Student: A phenylalanine stands out at this site, an aromatic ring on a helix rich in glutamates. The target is a putative fungal prefoldin subunit 6, and the binder is a nanobody.

Target sequence: MEKTQQINNLSEDYQTIQRDLQSTIQSRQQLESQLQENKEIQREFANLANDANIYKMVGPVLLKQEKSEAVVAVDARVEFINNEIKKVEDKIKELSSKSEAIRVQIPA

Starting nanobody: EVQLVESGGGLVQAGGSLGLSCSASGLTLSTYITGWYRQAPGKQREFVARIFRAGFITYADTVKGRFTISRDNAKNTVYLQMNSLKPEDTAVYYCSSRLPGRSAYWGQGTLVTVSS

Predicted structure:
Amino acid sequence: MEKTQQINNLSEDYQTIQRDLQSTIQSRQQLESQLQENKEIQREFANLANDANIYKMVGPVLLKQEKSEAVVAVDARVEFINNEIKKVEDKIKELSSKSEAIRVQIPA
Amino acid sequence: EVQLVESGGGLVQAGGSLGLSCSASGLTLSTYITGWYRQAPGKQREFVARIFRAGFITYADTVKGRFTISRDNAKNTVYLQMNSLKPEDTAVYYCSSRLPGRSAYWGQGTLVTVSS
């Protein structure tokens, strides 16, 4: 009875951690996709003349932006995304270790 | 099934204007990188304009200042407004849509003919 309830509690904890792990992996995939796109934008900006006009669609509005400002913004976004990927990778390591610790407590 | 359908092509005199549309089904254009390409007879397909998911826009030098790309997320449609058209703009115009680092989907194209 007590052992059965303990195993049920461990199984619930394991399932919760597995869901969190899946969600965190999906977040990493989204961040990687954003990183790839921003790196493509960086390459496209590098091929523009220094006095080129850059446009950004924000909702229905087309905003003109100086190349130097757009480059700074995209560079900062790449740095931010890289930092977020590191946080998510650390979280994945944490959840994976926690998941394994619970799994070995559940009889086969 | 993913489909991209271009429309709005036709015959126009030099100096005129024409608006192209690319409607998508099977994907949400706001989550893709979408662009316009063109191919004149006997030439290789060339880049015209691109809108990134974050909204940044780039143009080929040959169309800069004359063409405008835009996106209407509610209609799942990307547009190309072409002004000050030249005979050299005569081509089949293709819509292309992709995720970063992935292969593109292509439309069948719409013909634009600019007469002198």

Tutor: That is the target's Phe45, near Glu37, Glu40 and Glu44. The nanobody meets this helix mainly with its CDR2 and CDR3 loops, and CDR2 also pairs with a target strand at Tyr55 and Met57. Numbering runs sequentially along each chain, without an antibody scheme. None of these binders has been made or tested; both structures and binding effects are predictions.

Student: Starting in the binder's CDR2, does alanine 54 to tyrosine leave binding unchanged?

Tutor: No, predicted binding goes down. Ala54 only grazes the target's Glu37, Lys56 and Met57. Tyrosine rests against Glu37, so the contacts don't explain the loss. The starting design remains the current lead.

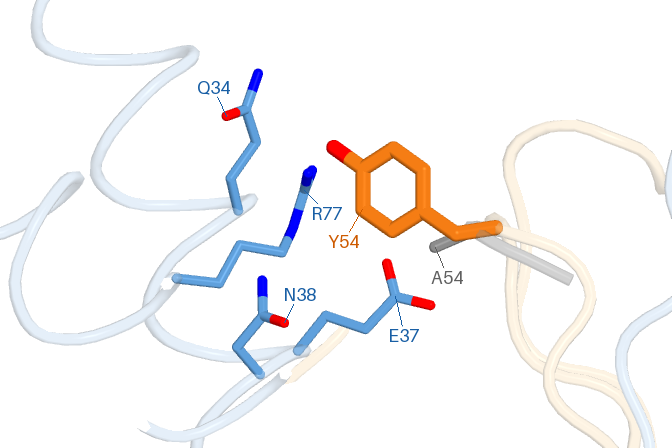
Alanine 54 to tyrosine near target Gln34, Glu37, Asn38 and Arg77, with the old side chain gray, the new one orange and target residues blue. These views use one predicted model apiece and draw its polar contacts as dashes; the description keeps to bonds found in a majority of the models.

Student: True or false: glycine 101 to arginine, in CDR3, strengthens binding.

Tutor: True, predicted binding improves, and this mutant becomes the current lead. Glycine offers a backbone hydrogen bond to the target's Glu40. Arginine instead lies against the target's Gln36, while the binder's Ala54 gains a backbone hydrogen bond to Glu37. Either new contact could contribute.

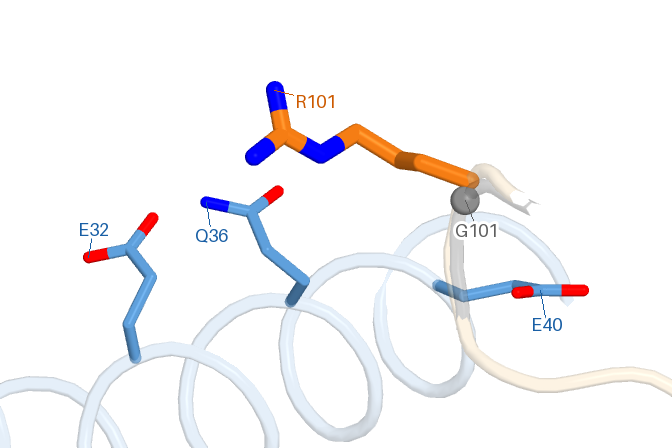
Glycine 101 to arginine, with target Glu32, Gln36 and Glu40.

Student: My colleague thinks isoleucine 33 to tyrosine, in CDR1, binds more poorly than the current lead. Is that true?

Tutor: Yes, the prediction agrees, so isoleucine stays. It packs against the target's Glu37. Tyrosine does too, and also touches and hydrogen-bonds to Glu40. The contacts leave the decline unexplained, and show that an extra hydrogen bond guarantees nothing.

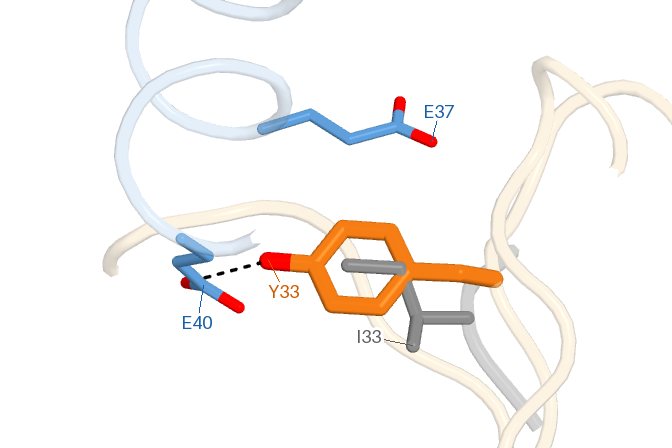
Isoleucine 33 to tyrosine, with target Glu37 and Glu40.

Student: Quick question: does proline 100 to arginine make it bind better?

Tutor: No, it is predicted to bind far worse. This CDR3 proline sits against the target's Gln36 and Glu37. With arginine there is no reliable placement of the binder, so I can't describe new contacts. A positive charge near glutamates is apparently not enough.

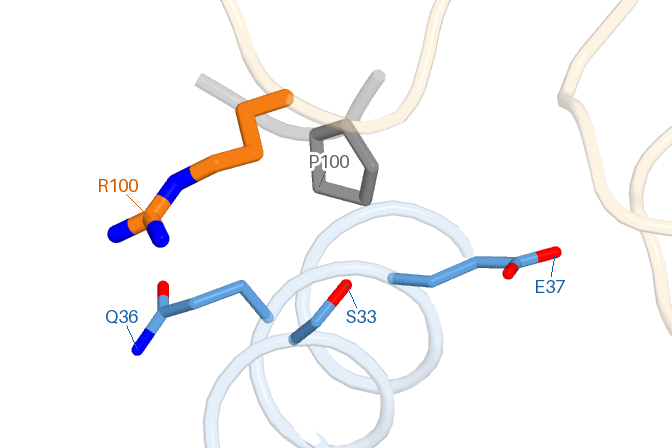
Proline 100 to arginine, with target Ser33, Gln36 and Glu37.

Student: Would I regret ordering glycine 55 to glutamate?

Tutor: Probably; modelled binding gets much worse. The binder's Gly55 makes a backbone-to-backbone hydrogen bond with the target's Met57. Glutamate keeps it and adds packing against Met57, though the binder's Phe52 loses touch with Glu40. That hardly accounts for so large a drop. Perhaps this CDR2 turn needs a backbone shape that glycine adopts most easily.

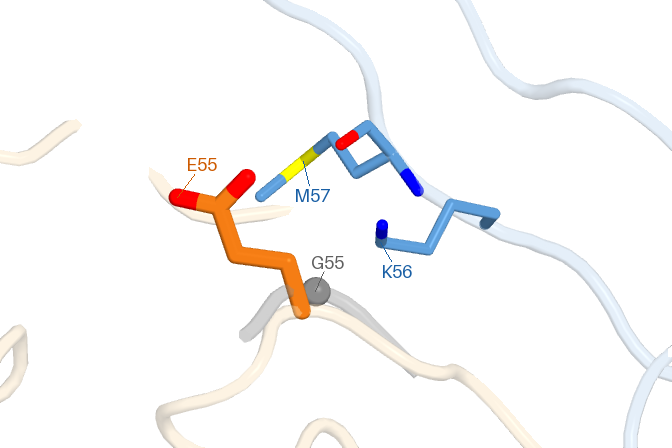
Glycine 55 to glutamate, with target Lys56 and Met57.

Student: Is glycine 55 to isoleucine predicted to improve on the current lead?

Tutor: No, it is a large step backward. Where glycine bonds to the target's strand, isoleucine leaves the binding arrangement uncertain. Charged and hydrophobic replacements both fare badly, suggesting that the side chain itself is the trouble. Glycine stays.

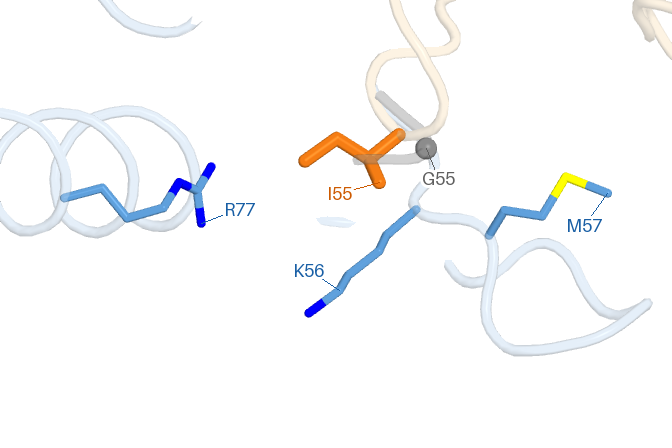
Glycine 55 to isoleucine, with target Lys56, Met57 and Arg77.

Student: Does phenylalanine 52 to tryptophan leave binding unchanged?

Tutor: No, computed binding goes up, making this the current lead. Both rings lie along the target helix against Glu37, Glu40, Ile41 and Glu44, but tryptophan, with its ring NH, also hydrogen-bonds to Glu44. That plausibly helps. Nearby contacts shift too: the binder's Thr58 reaches Phe45 and its Tyr59 meets Tyr55, while its Ile51 leaves Met57.

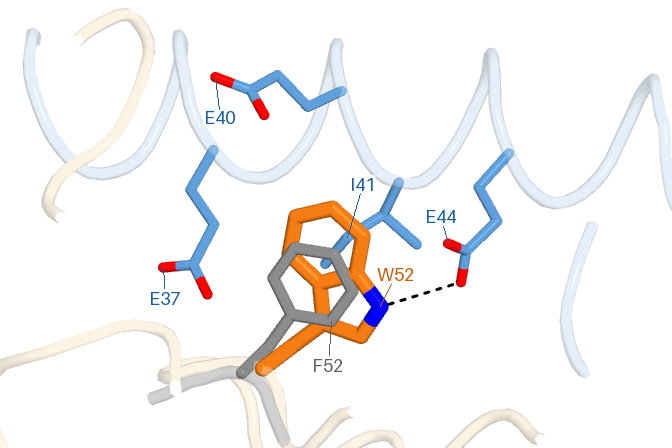
Phenylalanine 52 to tryptophan, with target Glu37, Glu40, Ile41 and Glu44.

Student: True or false: arginine 53 to serine strengthens binding.

Tutor: False; predicted binding gets weaker. Arg53, in CDR2, packs against the target's Glu37, forms a salt bridge with it, and hydrogen-bonds to Ser33. Serine hydrogen-bonds to Glu37 through both backbone and side chain, but loses the salt bridge and the reach to Ser33. The binder's Trp52 also loses its bond to Glu44.

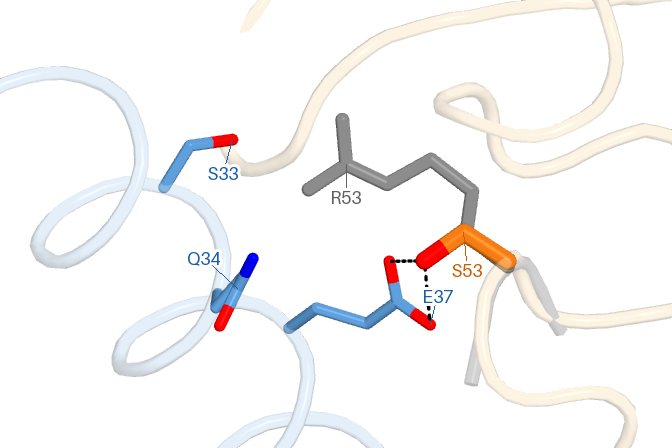
Arginine 53 to serine, with target Ser33, Gln34 and Glu37.

Student: My colleague expects arginine 53 to asparagine to bind more poorly than the current lead. Do you agree?

Tutor: Yes, that is the prediction. Of arginine's contacts, only the backbone hydrogen bond to the target's Glu37 survives, and the binder's Trp52 again loses its bond to Glu44. Both shorter, neutral replacements fall short, so length and positive charge probably matter here. Arginine stays.

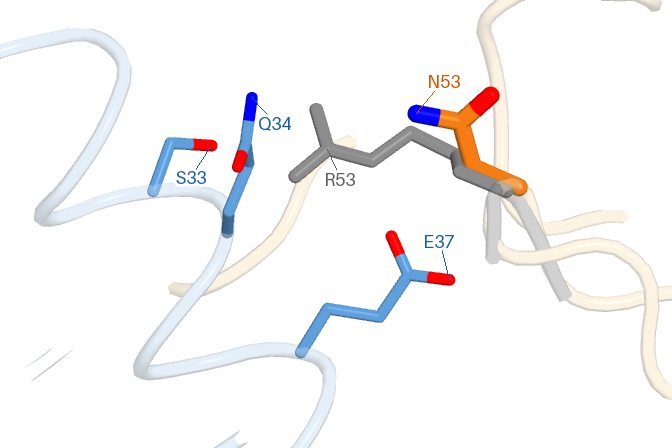
Arginine 53 to asparagine, with target Ser33, Gln34 and Glu37.

Student: Does proline 100 to tyrosine make it bind better?

Tutor: No, it is expected to bind much worse. Proline's compact ring fits against the target's Gln36 and Glu37, whereas the tyrosine mutant yields no trustworthy complex. Bulk is one possible cause, as with arginine, but lost loop rigidity is another.

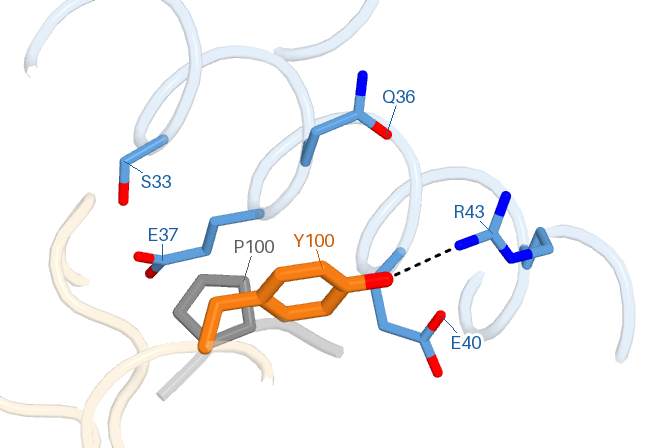
Proline 100 to tyrosine, with target Ser33, Gln36, Glu37, Glu40 and Arg43.

Student: Is proline 100 to threonine something I'd regret ordering?

Tutor: Probably; predicted binding falls sharply. Threonine makes no consistent contact in place of proline's with the target's Gln36 and Glu37. The binder's Arg101 ends up near the target's like-charged Arg43, and its framework Lys64 loses contact with Asp51 and Asn53. Threonine is small, so bulk alone cannot be the explanation.

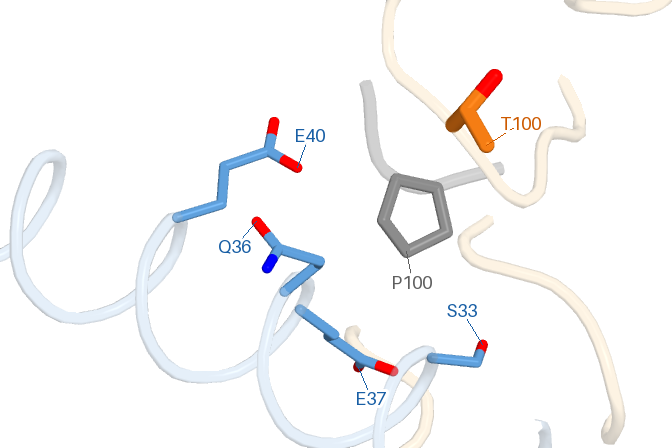
Proline 100 to threonine, with target Ser33, Gln36, Glu37 and Glu40.

Student: Is proline 100 to serine an improvement on the current lead?

Tutor: No, the prediction is far worse. Serine also fails to hold the target's Gln36 and Glu37. The binder's Arg101 gains a salt bridge with Glu40 but leaves Gln36, and its Trp52 loses the bond to Glu44. Large and small replacements all suffer, so I infer that proline both supplies packing and holds CDR3 in shape. It stays.

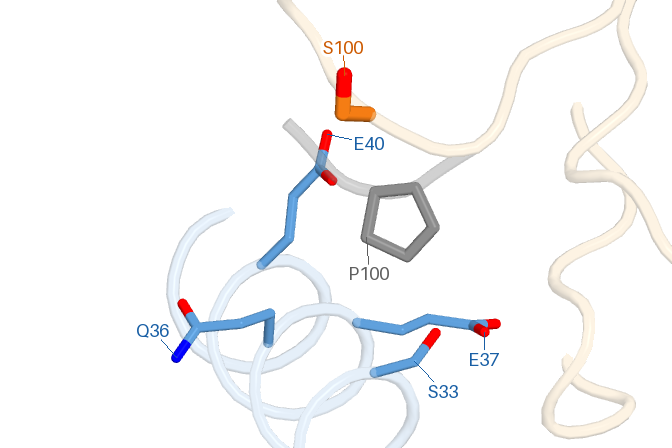
Proline 100 to serine, with target Ser33, Gln36, Glu37 and Glu40.

Student: Does tryptophan 52 to tyrosine leave binding unchanged?

Tutor: No, modelled binding goes down, so tryptophan stays. Tyrosine still covers the target's Glu37, Glu40 and Ile41, but hydrogen-bonds to Glu40 and loses Glu44. The binder's Thr58 loses its own bond to Glu44 too. Of the rings tried here, only tryptophan hydrogen-bonds to Glu44, which may be its advantage.

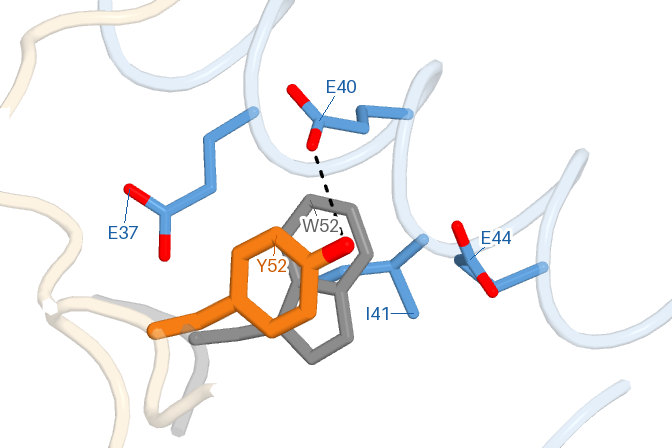
Tryptophan 52 to tyrosine, with target Glu37, Glu40, Ile41 and Glu44.

Student: True or false: arginine 50 to glutamine strengthens binding.

Tutor: False; predicted binding gets much weaker, and arginine is kept. Arg50, at the start of CDR2, forms a salt bridge with the target's Glu44, which the shorter, neutral glutamine scarcely reaches. The binder's Trp52 loses its bond to Glu44 as well, so the salt bridge may organize the surrounding contacts.

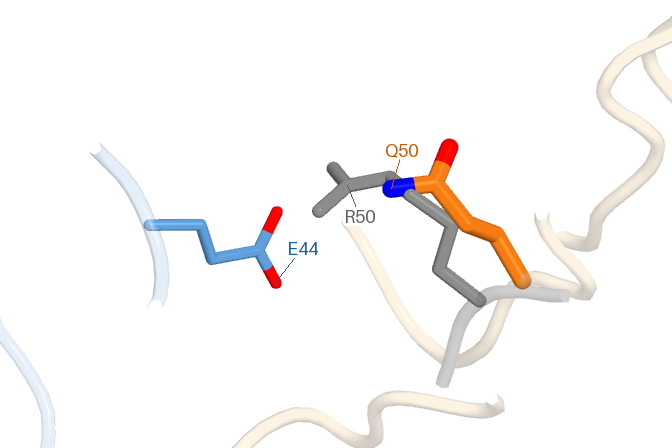
Arginine 50 to glutamine, with target Glu44.

Student: My colleague thinks phenylalanine 56 to tryptophan binds more poorly than the current lead. Is that so?

Tutor: No, it is predicted to bind more strongly and becomes the current lead. The binder's Phe56 occupies a largely hydrophobic pocket between the target's helices and strand, touching Ile41, Phe45, Lys56 and Val74. Tryptophan keeps these and adds Ile54, Gln65, Ala70 and Ala73. The larger ring seems to fill the pocket better.

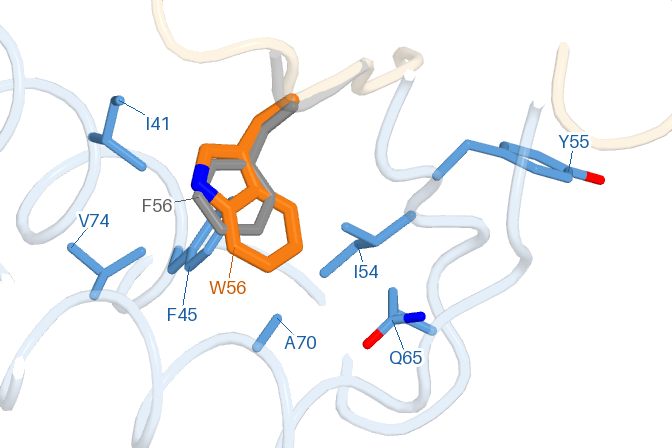
Phenylalanine 56 to tryptophan, with target Ile41, Phe45, Ile54, Tyr55, Gln65, Ala70 and Val74.

Student: Does tryptophan 56 to leucine make it bind better?

Tutor: No, computed binding is far worse, so tryptophan stays. Leucine touches the target's Ile41, Phe45 and Ile54 but loses Lys56, Gln65, Ala70, Ala73 and Val74. Being hydrophobic appears insufficient without the size to span the pocket.

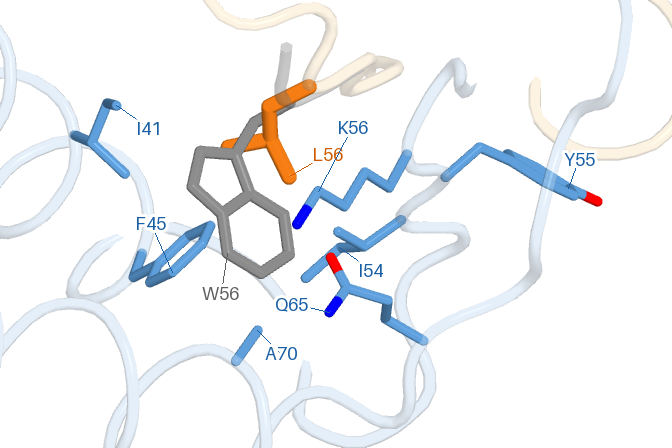
Tryptophan 56 to leucine, with target Ile41, Phe45, Ile54, Lys56, Gln65 and Ala70.

Student: Would I regret ordering arginine 101 to asparagine?

Tutor: Not really; predicted binding is about the same, and the current lead keeps arginine. In this design, Arg101 packs on the target's Gln36 and also makes a backbone hydrogen bond to Glu40. Asparagine keeps only that bond. So neither the charge nor the Gln36 contact looks essential, and the earlier gain may partly reflect replacing a flexible glycine.

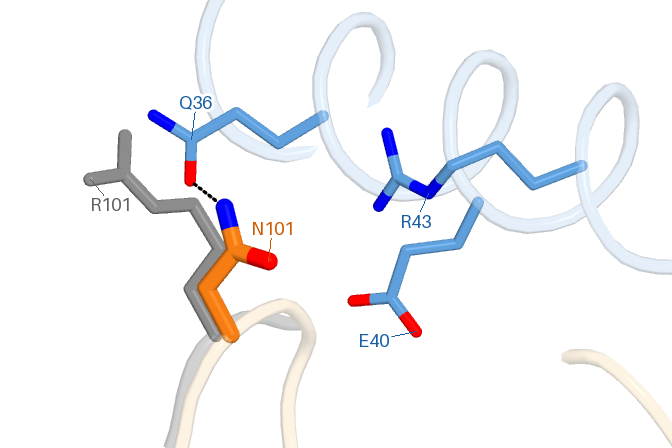
Arginine 101 to asparagine, with target Gln36, Glu40 and Arg43.

Student: Which design comes out best overall?

Tutor: The one carrying three substitutions: glycine 101 to arginine, phenylalanine 52 to tryptophan and phenylalanine 56 to tryptophan. It is predicted to bind far better than the start, with a confidently modelled interface.

Final nanobody: EVQLVESGGGLVQAGGSLGLSCSASGLTLSTYITGWYRQAPGKQREFVARIWRAGWITYADTVKGRFTISRDNAKNTVYLQMNSLKPEDTAVYYCSSRLPRRSAYWGQGTLVTVSS

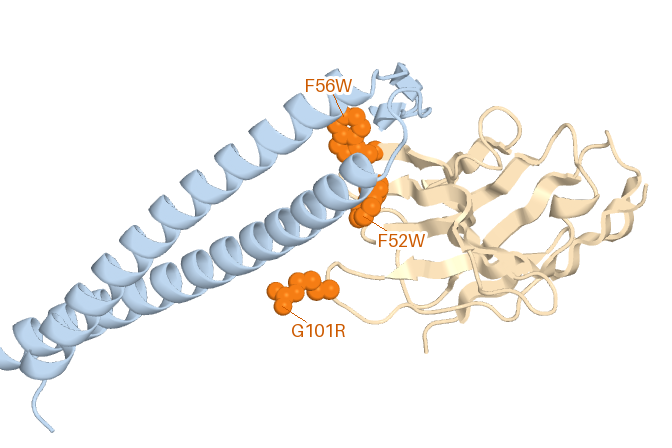
The whole final complex, with the target pale blue, the binder pale orange and the side chains that differ from the start as orange spheres.

Student: What does this target want from a binder?

Tutor: The predictions favor a large aromatic at binder position 56, filling the pocket around the target's Phe45, and tryptophan at 52, lying along the helix and hydrogen-bonding to Glu44. They favor arginines at binder positions 50 and 53, paired with the target's Glu44 and Glu37. The binder's Arg98 also forms a salt bridge with Glu40, though no mutant probes it.

They also favor keeping the binder's Gly55 where CDR2 meets the target's strand, and its Pro100 against the helix. Position 101 accepts arginine or asparagine. They argue against tyrosine at 33, 52 or 54, short neutral residues at 50 or 53, a smaller side chain at 56, and replacing that glycine or proline, even when the substitution adds a contact.